Side-chain replacements in a minibinder against an L,D-TPase domain protein

The target is an L,D-TPase catalytic domain-containing protein from Gammaproteobacteria.

Target sequence: MSCFEKDHLIANYAISSGKNGVGEKINSGCTPRGWHKIYSILGIDLPINSVMVAREWTGEIYSESLATQFPERDWILTRVLQLDGLEPGRNKGGDVDTLHRYIYIHGTPDTTQLGIPGSHGCIRLNNDAIIELAAWATKNTLVYIQ

Starting binder: QYKFIPPDLGDNDIMMAVDVEVPGKEEESLEELVEVLESAIEGAEEDSEEARVFKRFLRAVKRALRELRRANQ

Backbone model:
């Protein structure tokens, strides 16, 4: 993930994306392509490793002990940035709607192997990266996915 | 070609480009982003706020691409 402000590349983050590659259809396990915007930024004041479910903090803090108790649980941590598609018929509307597929940019456990696809379509960053991203990104920040 | 709905950018000077391909294709990804931005500029209304934002991002991407190519020589 490359981040630009004005005329400059300001950050570069390792990511993990959908395990099935790129694709816009619901239930594909794919990361949707094209122009998007940030729809919302959630969890700004939450501690690192805050566990998020359905865009809300559960009150839990991620730990290896918690992960051992729930080995099949999908970990959405720290911050959630909701994506909204900007291209009707590609990533907006019907069964190709990024927002209604609940595709996020979010934090993930430090043990997650970034640089390798592994999600069900979300874009995963380590916790330090998602904290930085959430601090300077705003609603309607442009996101291009390829 | 897909239609594009421009968002209300306000004071936003930030853009993110996500490459879901494997590491080692950074130059190709930046080259594709140049083409994407050039297409977005061409499709935008002349002298619009969207066109100005895309032109600014295009400069940043071209700079990043030049620096990447220098590092690889």
């Amino acid at each position: 993930m490359s981040c630009f402000e004005k005329d400059h590349l300001i950050a570069n983050y390792a990511i993990s994306s959908g395990k099935n590659g790129v694709g816009e259809k619901i239930n594909s396990g794919c990361t949707p392509r094209g122009w998007h915007k940030i729809y919302s930024i959630l969890g700004i004041d939450l501690p690192i490793n805050s566990v998020m479910v359905a865009r809300e903090w559960t009150g839990e803090i991620y730990s290896e002990s918690l992960a051992t108790q729930f080995p099949e649980r999908d970990w959405i941590l720290t911050r959630v940035l909701q994506l909204d598609g900007l291209e009707p018929g590609r990533n907006k509307g019907g069964d190709v709607d990024t927002l209604h597929r609940y595709i996020y940019i979010h934090g993930t456990p430090d043990t997650t192997q970034l640089g390798i696809p592994g999600s069900h379509g979300c874009i995963r960053l380590n916790n330090d990266a998602i904290i930085e991203l959430a601090a300077w990104a705003t609603k309607n920040t442009l996101v291009y996915i390829q | 070609q897909y239609k594009f709905i421009p968002p209300d950018l306000g004071d936003n000077d930030i853009m993110m480009a996500v490459d879901v391909e494997v590491p080692g294709k950074e130059e190709e990804s930046l080259e594709e982003l140049v083409e994407v931005l050039e297409s977005a500029i061409e499709g935008a209304e002349e002298d619009s706020e969207e066109a100005r934002v895309f032109k600014r991002f295009l400069r940043a991407v071209k700079r990043a691409l030049r620096e990447l190519r220098r590092a690889n020589q």

Every structure and outcome here reflects how a prediction model sees the interface, and none comes from a lab measurement.

The first mutant, V36F in the binder's first helix, is predicted to impair binding severely relative to the starting design. Val36 rests against target Trp35 and Tyr144, whereas phenylalanine finds no stable contact. The binder shifts, and its Asn12 loses hydrogen bonds to target Thr138 and Thr141. The ring is probably too large for the space valine fills. The starting design remains the current lead.

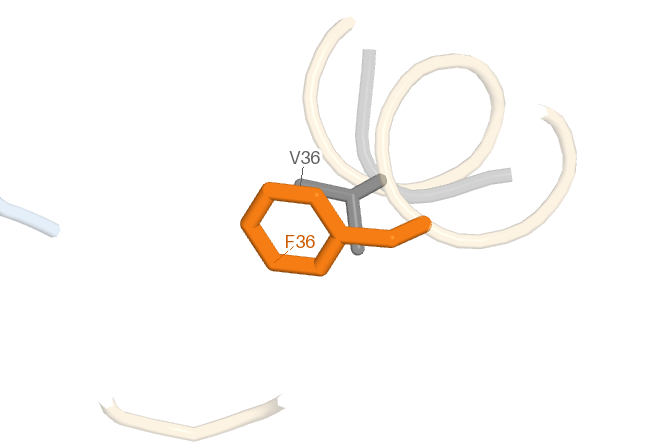
V36F, with the old binder overlaid on the new pose, the old side chain gray and the new one orange; target residues, blue in the close-ups, are too distant to appear here. In every panel, a dashed line is a polar contact in that particular model; the text follows the consensus of the predictions, so the two can differ.

A40R, further along that helix, is expected to enhance affinity. Alanine only grazes target Trp35, while arginine forms a salt bridge with target Glu87. The likely benefit is that a long, positive side chain reaches an acidic partner that a methyl group cannot. This mutant becomes the current lead.

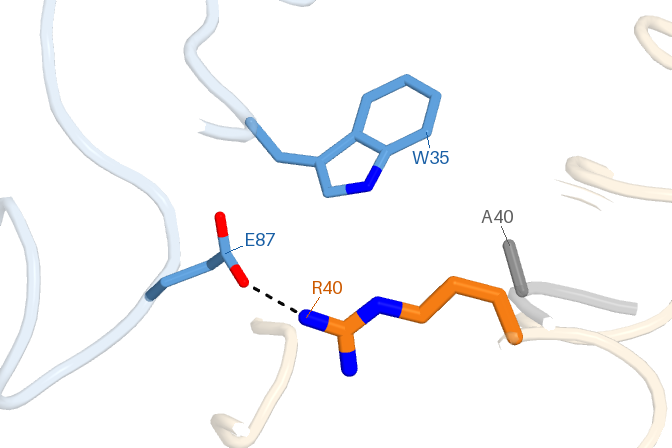
A40R with target Trp35 and Glu87.

Together, Y2E and L9R in the binder's N-terminal loop are expected to hurt. Tyr2 lies against target Glu87, Gly89 and Arg90, and glutamate keeps none of these contacts, perhaps because it lacks the flat ring and shares Glu87's charge. Leu9 only brushes target Asn140, and arginine finds no lasting partner. Hydrogen bonds from binder Asp8 and Asn12 to the target also disappear. The effects of the two replacements cannot be separated, and neither is kept.

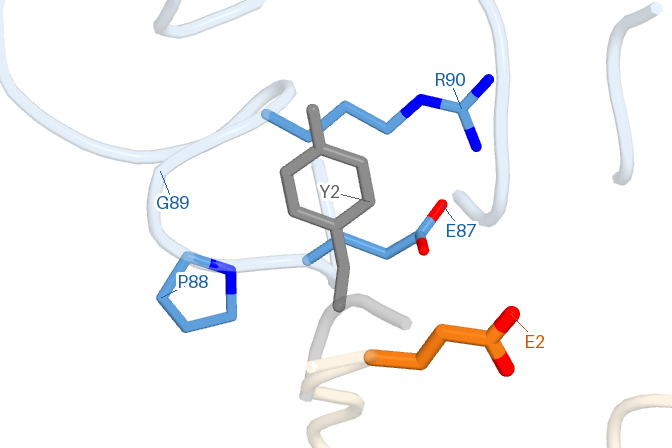
Y2E with target Glu87, Pro88, Gly89 and Arg90.

The mutant pairing V53A with A60I, both in the binder's second helix, is expected to reduce affinity sharply. Position 53 loses a faint contact with target Leu142, while Ile60 touches target Phe4 and Asp7 just as alanine does. Further away, the binder's N-terminal loop loses backbone hydrogen bonds to target Leu86 and Asn140. A bulky, branched residue at 60 may disturb how the binder sits, though the smaller residue at 53 could also be responsible. Both are dropped.

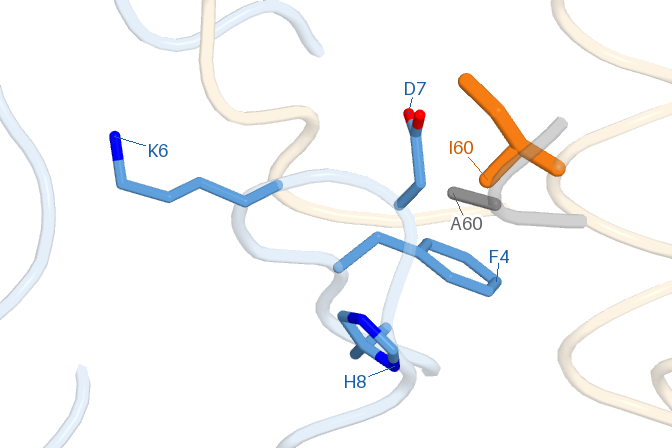
A60I with target Phe4, Lys6, Asp7 and His8.

M16I, in the binder's strand, is predicted to leave binding about the same. Isoleucine keeps the backbone hydrogen bonds to target Leu142 and Tyr144 and the packing against Leu133, Thr141 and Val143. It gives up target Ile38 and Trp136 but picks up Met1. This largely nonpolar patch seems to accept more than one hydrophobic shape. The current lead keeps methionine.

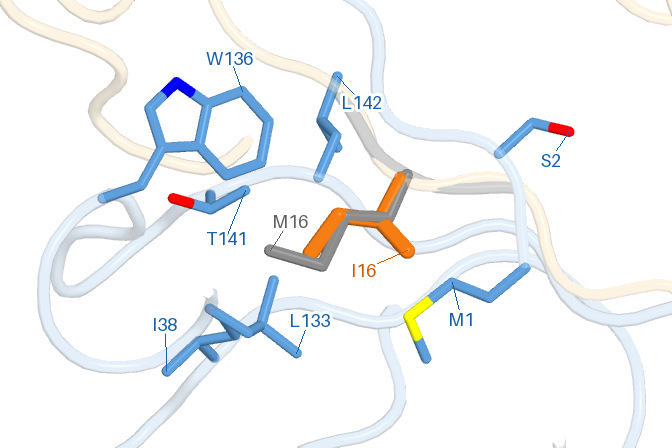
M16I with target Met1, Ile38, Leu133, Trp136 and Thr141.

Combining I14R and M16L in the strand is predicted to improve binding. Ile14 sits against target Glu5, Trp136 and Thr141. Arginine still packs against the latter two, and adds a salt bridge to Glu5 and hydrogen bonds to the target backbone at Trp136 and Leu142. Leu16 preserves the strand pairing and the contacts with target Leu133, Trp136 and Val143, exchanging Ile38 and Thr141 for Met1 and Cys3. The gain could come from the polar contacts, the altered hydrophobic fit or both. Both replacements enter the current lead.

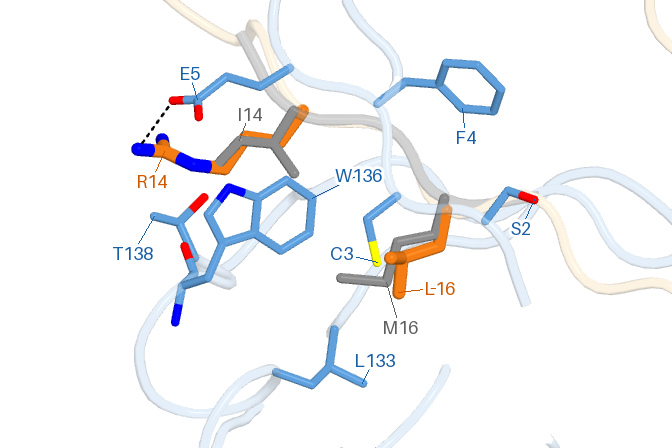
I14R and M16L with target Cys3, Glu5, Leu133 and Trp136.

In the first helix, L33F is expected to reduce affinity. Leucine contacts target Tyr144, and phenylalanine reaches Trp35 as well, so the contacts alone do not explain the loss. One possibility is that the rigid ring fits less comfortably between the helix and the target's aromatic residues. Touching more residues need not mean a better fit, and Leu33 stays.

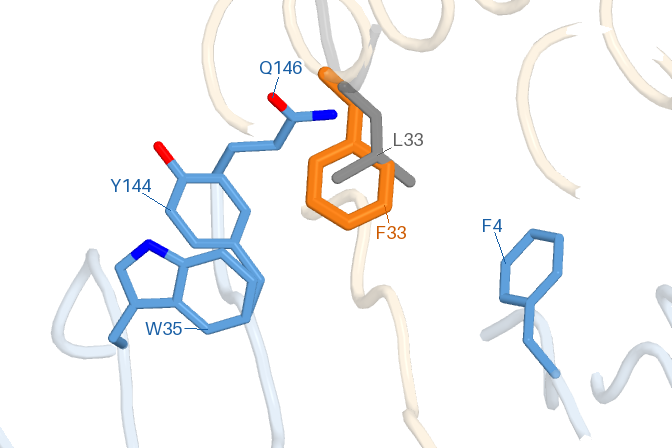
L33F with target Phe4, Trp35, Tyr144 and Gln146.

A mutant with F4L in the N-terminal loop and F54Y in the second helix is predicted to impair binding. Leucine at binder position 4 retains target Trp35 and Leu86 as partners, though it offers less surface. Binder Phe54 packs against target Trp35 and Leu142, whereas tyrosine only skims Leu142. An added hydroxyl may be unwelcome in this nonpolar spot, but the loop replacement could contribute too. Neither is carried forward.

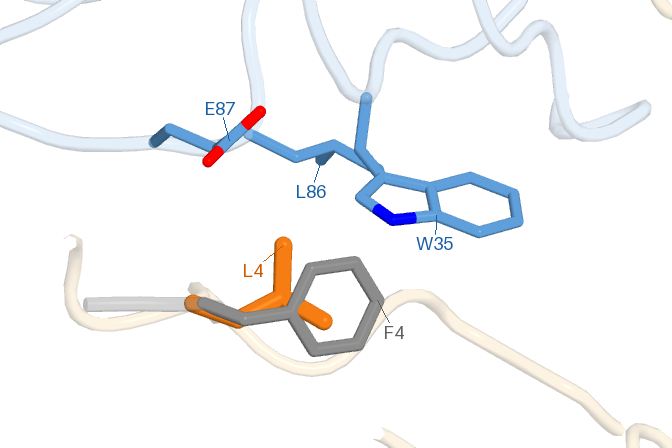
Binder replacement F4L with target Trp35, Leu86 and Glu87.

A60G in the second helix is expected to help. Alanine presses against target Phe4, Asp7 and His8, while glycine hardly meets them. Nearby, binder Phe57 gains a contact with target Lys6, and binder Ala64 loses one with target Leu9. Glycine usually costs helix stability, so a plausible reading is that space is tight and removing the methyl lets the helix settle. That would also fit the poor showing of the mutant containing A60I. Gly60 joins the current lead.

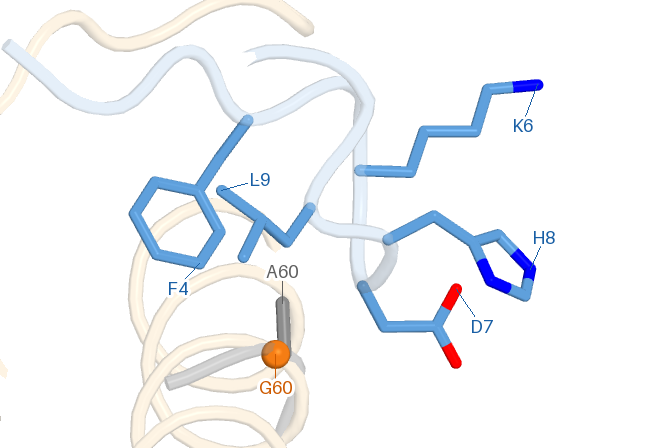
A60G with target Phe4, Lys6, Asp7, His8 and Leu9.

One helical turn along, A64D is expected to make little difference to affinity. Alanine's packing against target Phe4 gives way to glancing contacts with Phe4 and Leu9, and binder Arg63 loses its hydrogen bond to target His8. The position may be exposed enough to tolerate a charge, but aspartate gains no polar partner on the target. Ala64 is retained.

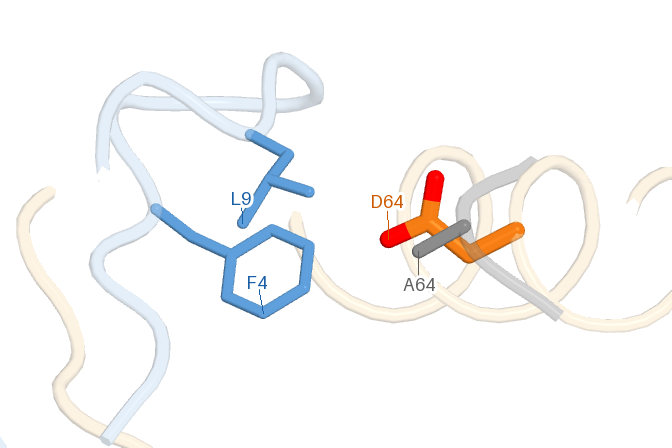
A64D with target Phe4 and Leu9.

Predicted binding is essentially unchanged by D19E in the strand. Either acidic side chain makes only marginal contact with target Ile15 and Gln146, so the extra methylene appears to offer little. A new hydrogen bond between binder Glu32 and target Gln146 brings no clear advantage, and the current lead keeps Asp19.

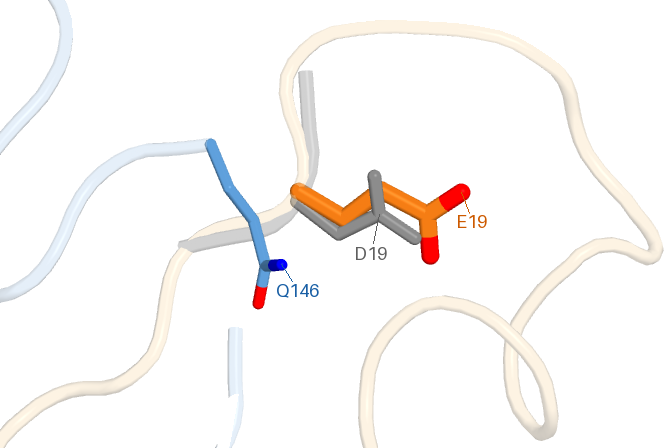
D19E with target Gln146.

The strand replacements R14I and V18T are together expected to hurt badly. Position 14 loses its salt bridge to target Glu5 and its hydrogen bonds. Val18 nestles against target Met1, Ile123 and Ile145 while its backbone pairs with Tyr144 and Gln146; threonine holds none of this firmly, and the binder shifts. Threonine resembles valine in shape but puts a hydroxyl into a hydrophobic site. Since earlier designs hold their pose with Ile14, V18T is the likelier cause, although it is not tested alone. The mutant is discarded.

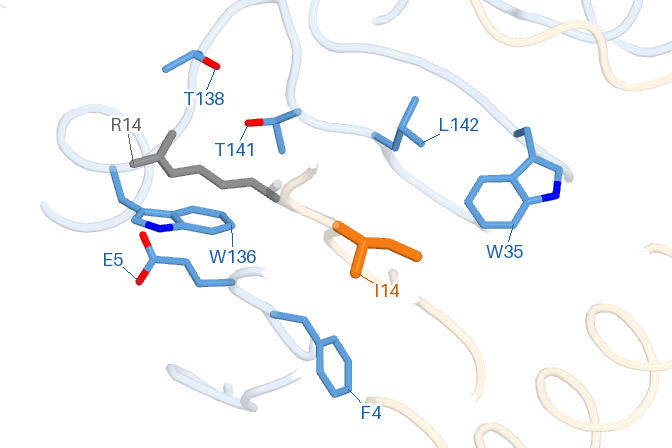
R14I with target Phe4, Glu5, Trp136, Thr141 and Leu142.

R14K in the strand, combined with R63G in the second helix, is expected neither to help nor to hurt. Lysine still lies against target Glu5, Trp136 and Thr141 and hydrogen bonds to the Trp136 backbone, but lacks the salt bridge. Glycine removes binder Arg63's salt bridge to target Asp7 and its hydrogen bonds to Asp7 and His8. Unless the two replacements offset each other, these charge pairs seem to add little, as is common where water competes for them. The current lead is unchanged.

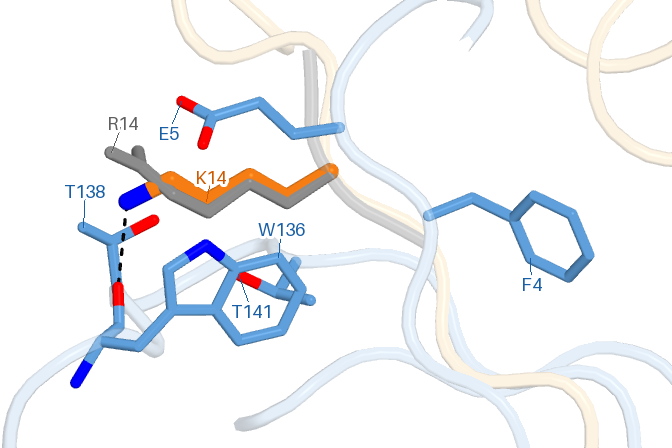
R14K with target Glu5, Trp136, Thr138 and Thr141.

M15V, also in the strand, is predicted to impair binding. Methionine stretches across target Phe4, Trp35 and Leu142. Valine keeps the backbone hydrogen bond to target Phe4, but its side chain reaches only Leu142. Binder Val36 and Arg40 also lose their packing against target Trp35, although binder Phe57 gains some. The long, flexible methionine probably fills out a hydrophobic cluster that valine leaves incomplete, and it stays.

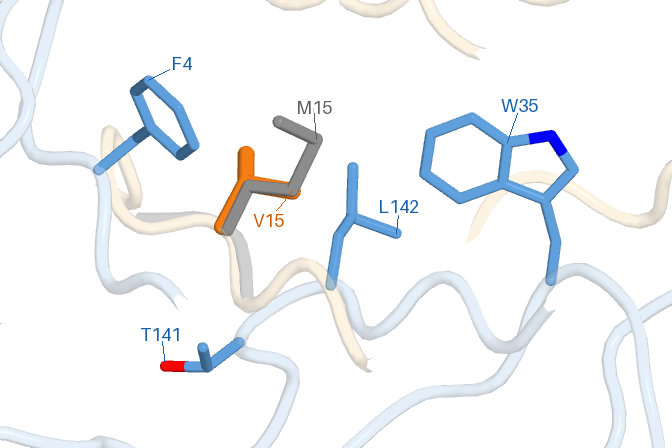
M15V with target Phe4, Trp35, Thr141 and Leu142.

With R14M, expected affinity holds about level. Methionine loses the salt bridge to target Glu5 and the hydrogen bond to Trp136, yet lies against Trp136 and Ala137 and maintains the backbone pairing with Leu142. Taken with the lysine mutant, this suggests that a long side chain lying on target Trp136 serves here with or without a charge. Arg14 remains in the current lead.

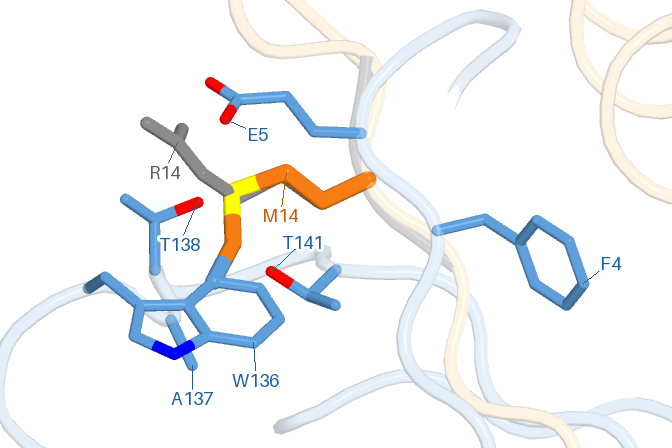
R14M with target Glu5, Trp136, Ala137 and Thr141.

A17L in the strand and E32R in the first helix are jointly expected to enhance affinity. Ala17 offers only a backbone hydrogen bond to target Ser2; leucine keeps it and adds packing against target Tyr144 and Gln146. Glu32 scarcely reaches those two residues, whereas arginine settles against Gln146. The binder's N-terminal loop also adjusts, with Pro7 trading target Asn140 and Leu142 for Lys37. Fuller coverage of the target's C-terminal strand is a reasonable explanation, though neither replacement can be credited alone. Both pass into the current lead.

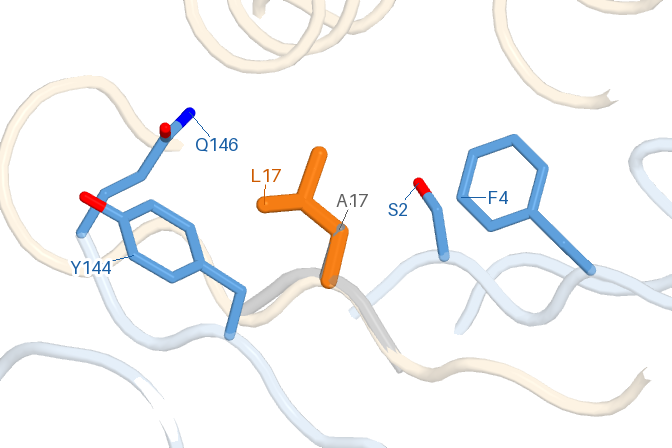
A17L with target Ser2, Phe4, Tyr144 and Gln146.

D13T, in the loop just before the strand, is expected to reduce affinity. Threonine preserves aspartate's backbone hydrogen bond and packing with target Lys6, and even adds a hydrogen bond to target Glu5, so the local contacts do not account for the result. Losing a negative charge near Lys6 might matter. So might changes along the loop, where binder Ile5, Pro7 and Asp8 let go of target Lys92, Lys37 and Asn140, respectively. Asp13 is kept.

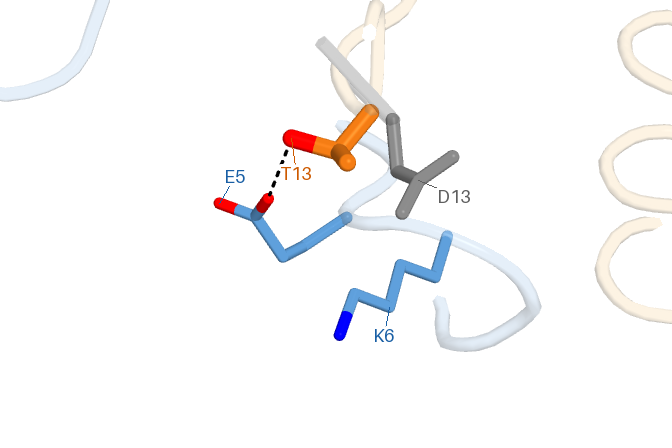
D13T with target Glu5 and Lys6.

The best design overall carries I14R, M16L, A17L, E32R, A40R and A60G, which together are predicted to improve binding greatly over the start, with a confidently modelled interface.

Final binder: QYKFIPPDLGDNDRMLLVDVEVPGKEEESLERLVEVLESRIEGAEEDSEEARVFKRFLRGVKRALRELRRANQ

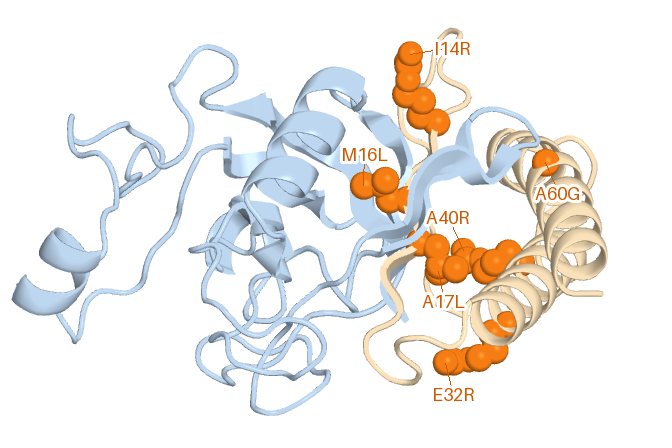
The final complex, with the target pale blue, the binder pale orange and the side chains that differ from the start shown as orange spheres.

Against this target, the predictions favor a binder strand whose backbone pairs with the target's N-terminal segment on one side and its Leu142 to Gln146 strand on the other. The middle of that binder strand should be hydrophobic: a long methionine at 15, leucine or a similar residue at 16, and valine at 18. Position 14 accepts arginine, lysine or methionine against target Trp136. Binder Leu17 and Arg32 are favored as a pair around target Tyr144 and Gln146, and aspartate is preferred to threonine at 13.

Around the strand, the predictions favor modest aliphatic residues at binder positions 33 and 36 against the target's Trp35 and Tyr144 patch, arginine at 40 to reach target Glu87, and glycine at 60. The binder's aromatic Tyr2, Phe4 and Phe54 look worth keeping, though that evidence comes from double mutants. Positions 19, 63 and 64 appear more forgiving. What the predictions disfavor is phenylalanine at 33 or 36, a short branched residue at 15 and, less certainly, a polar group at 18 or extra bulk at 60.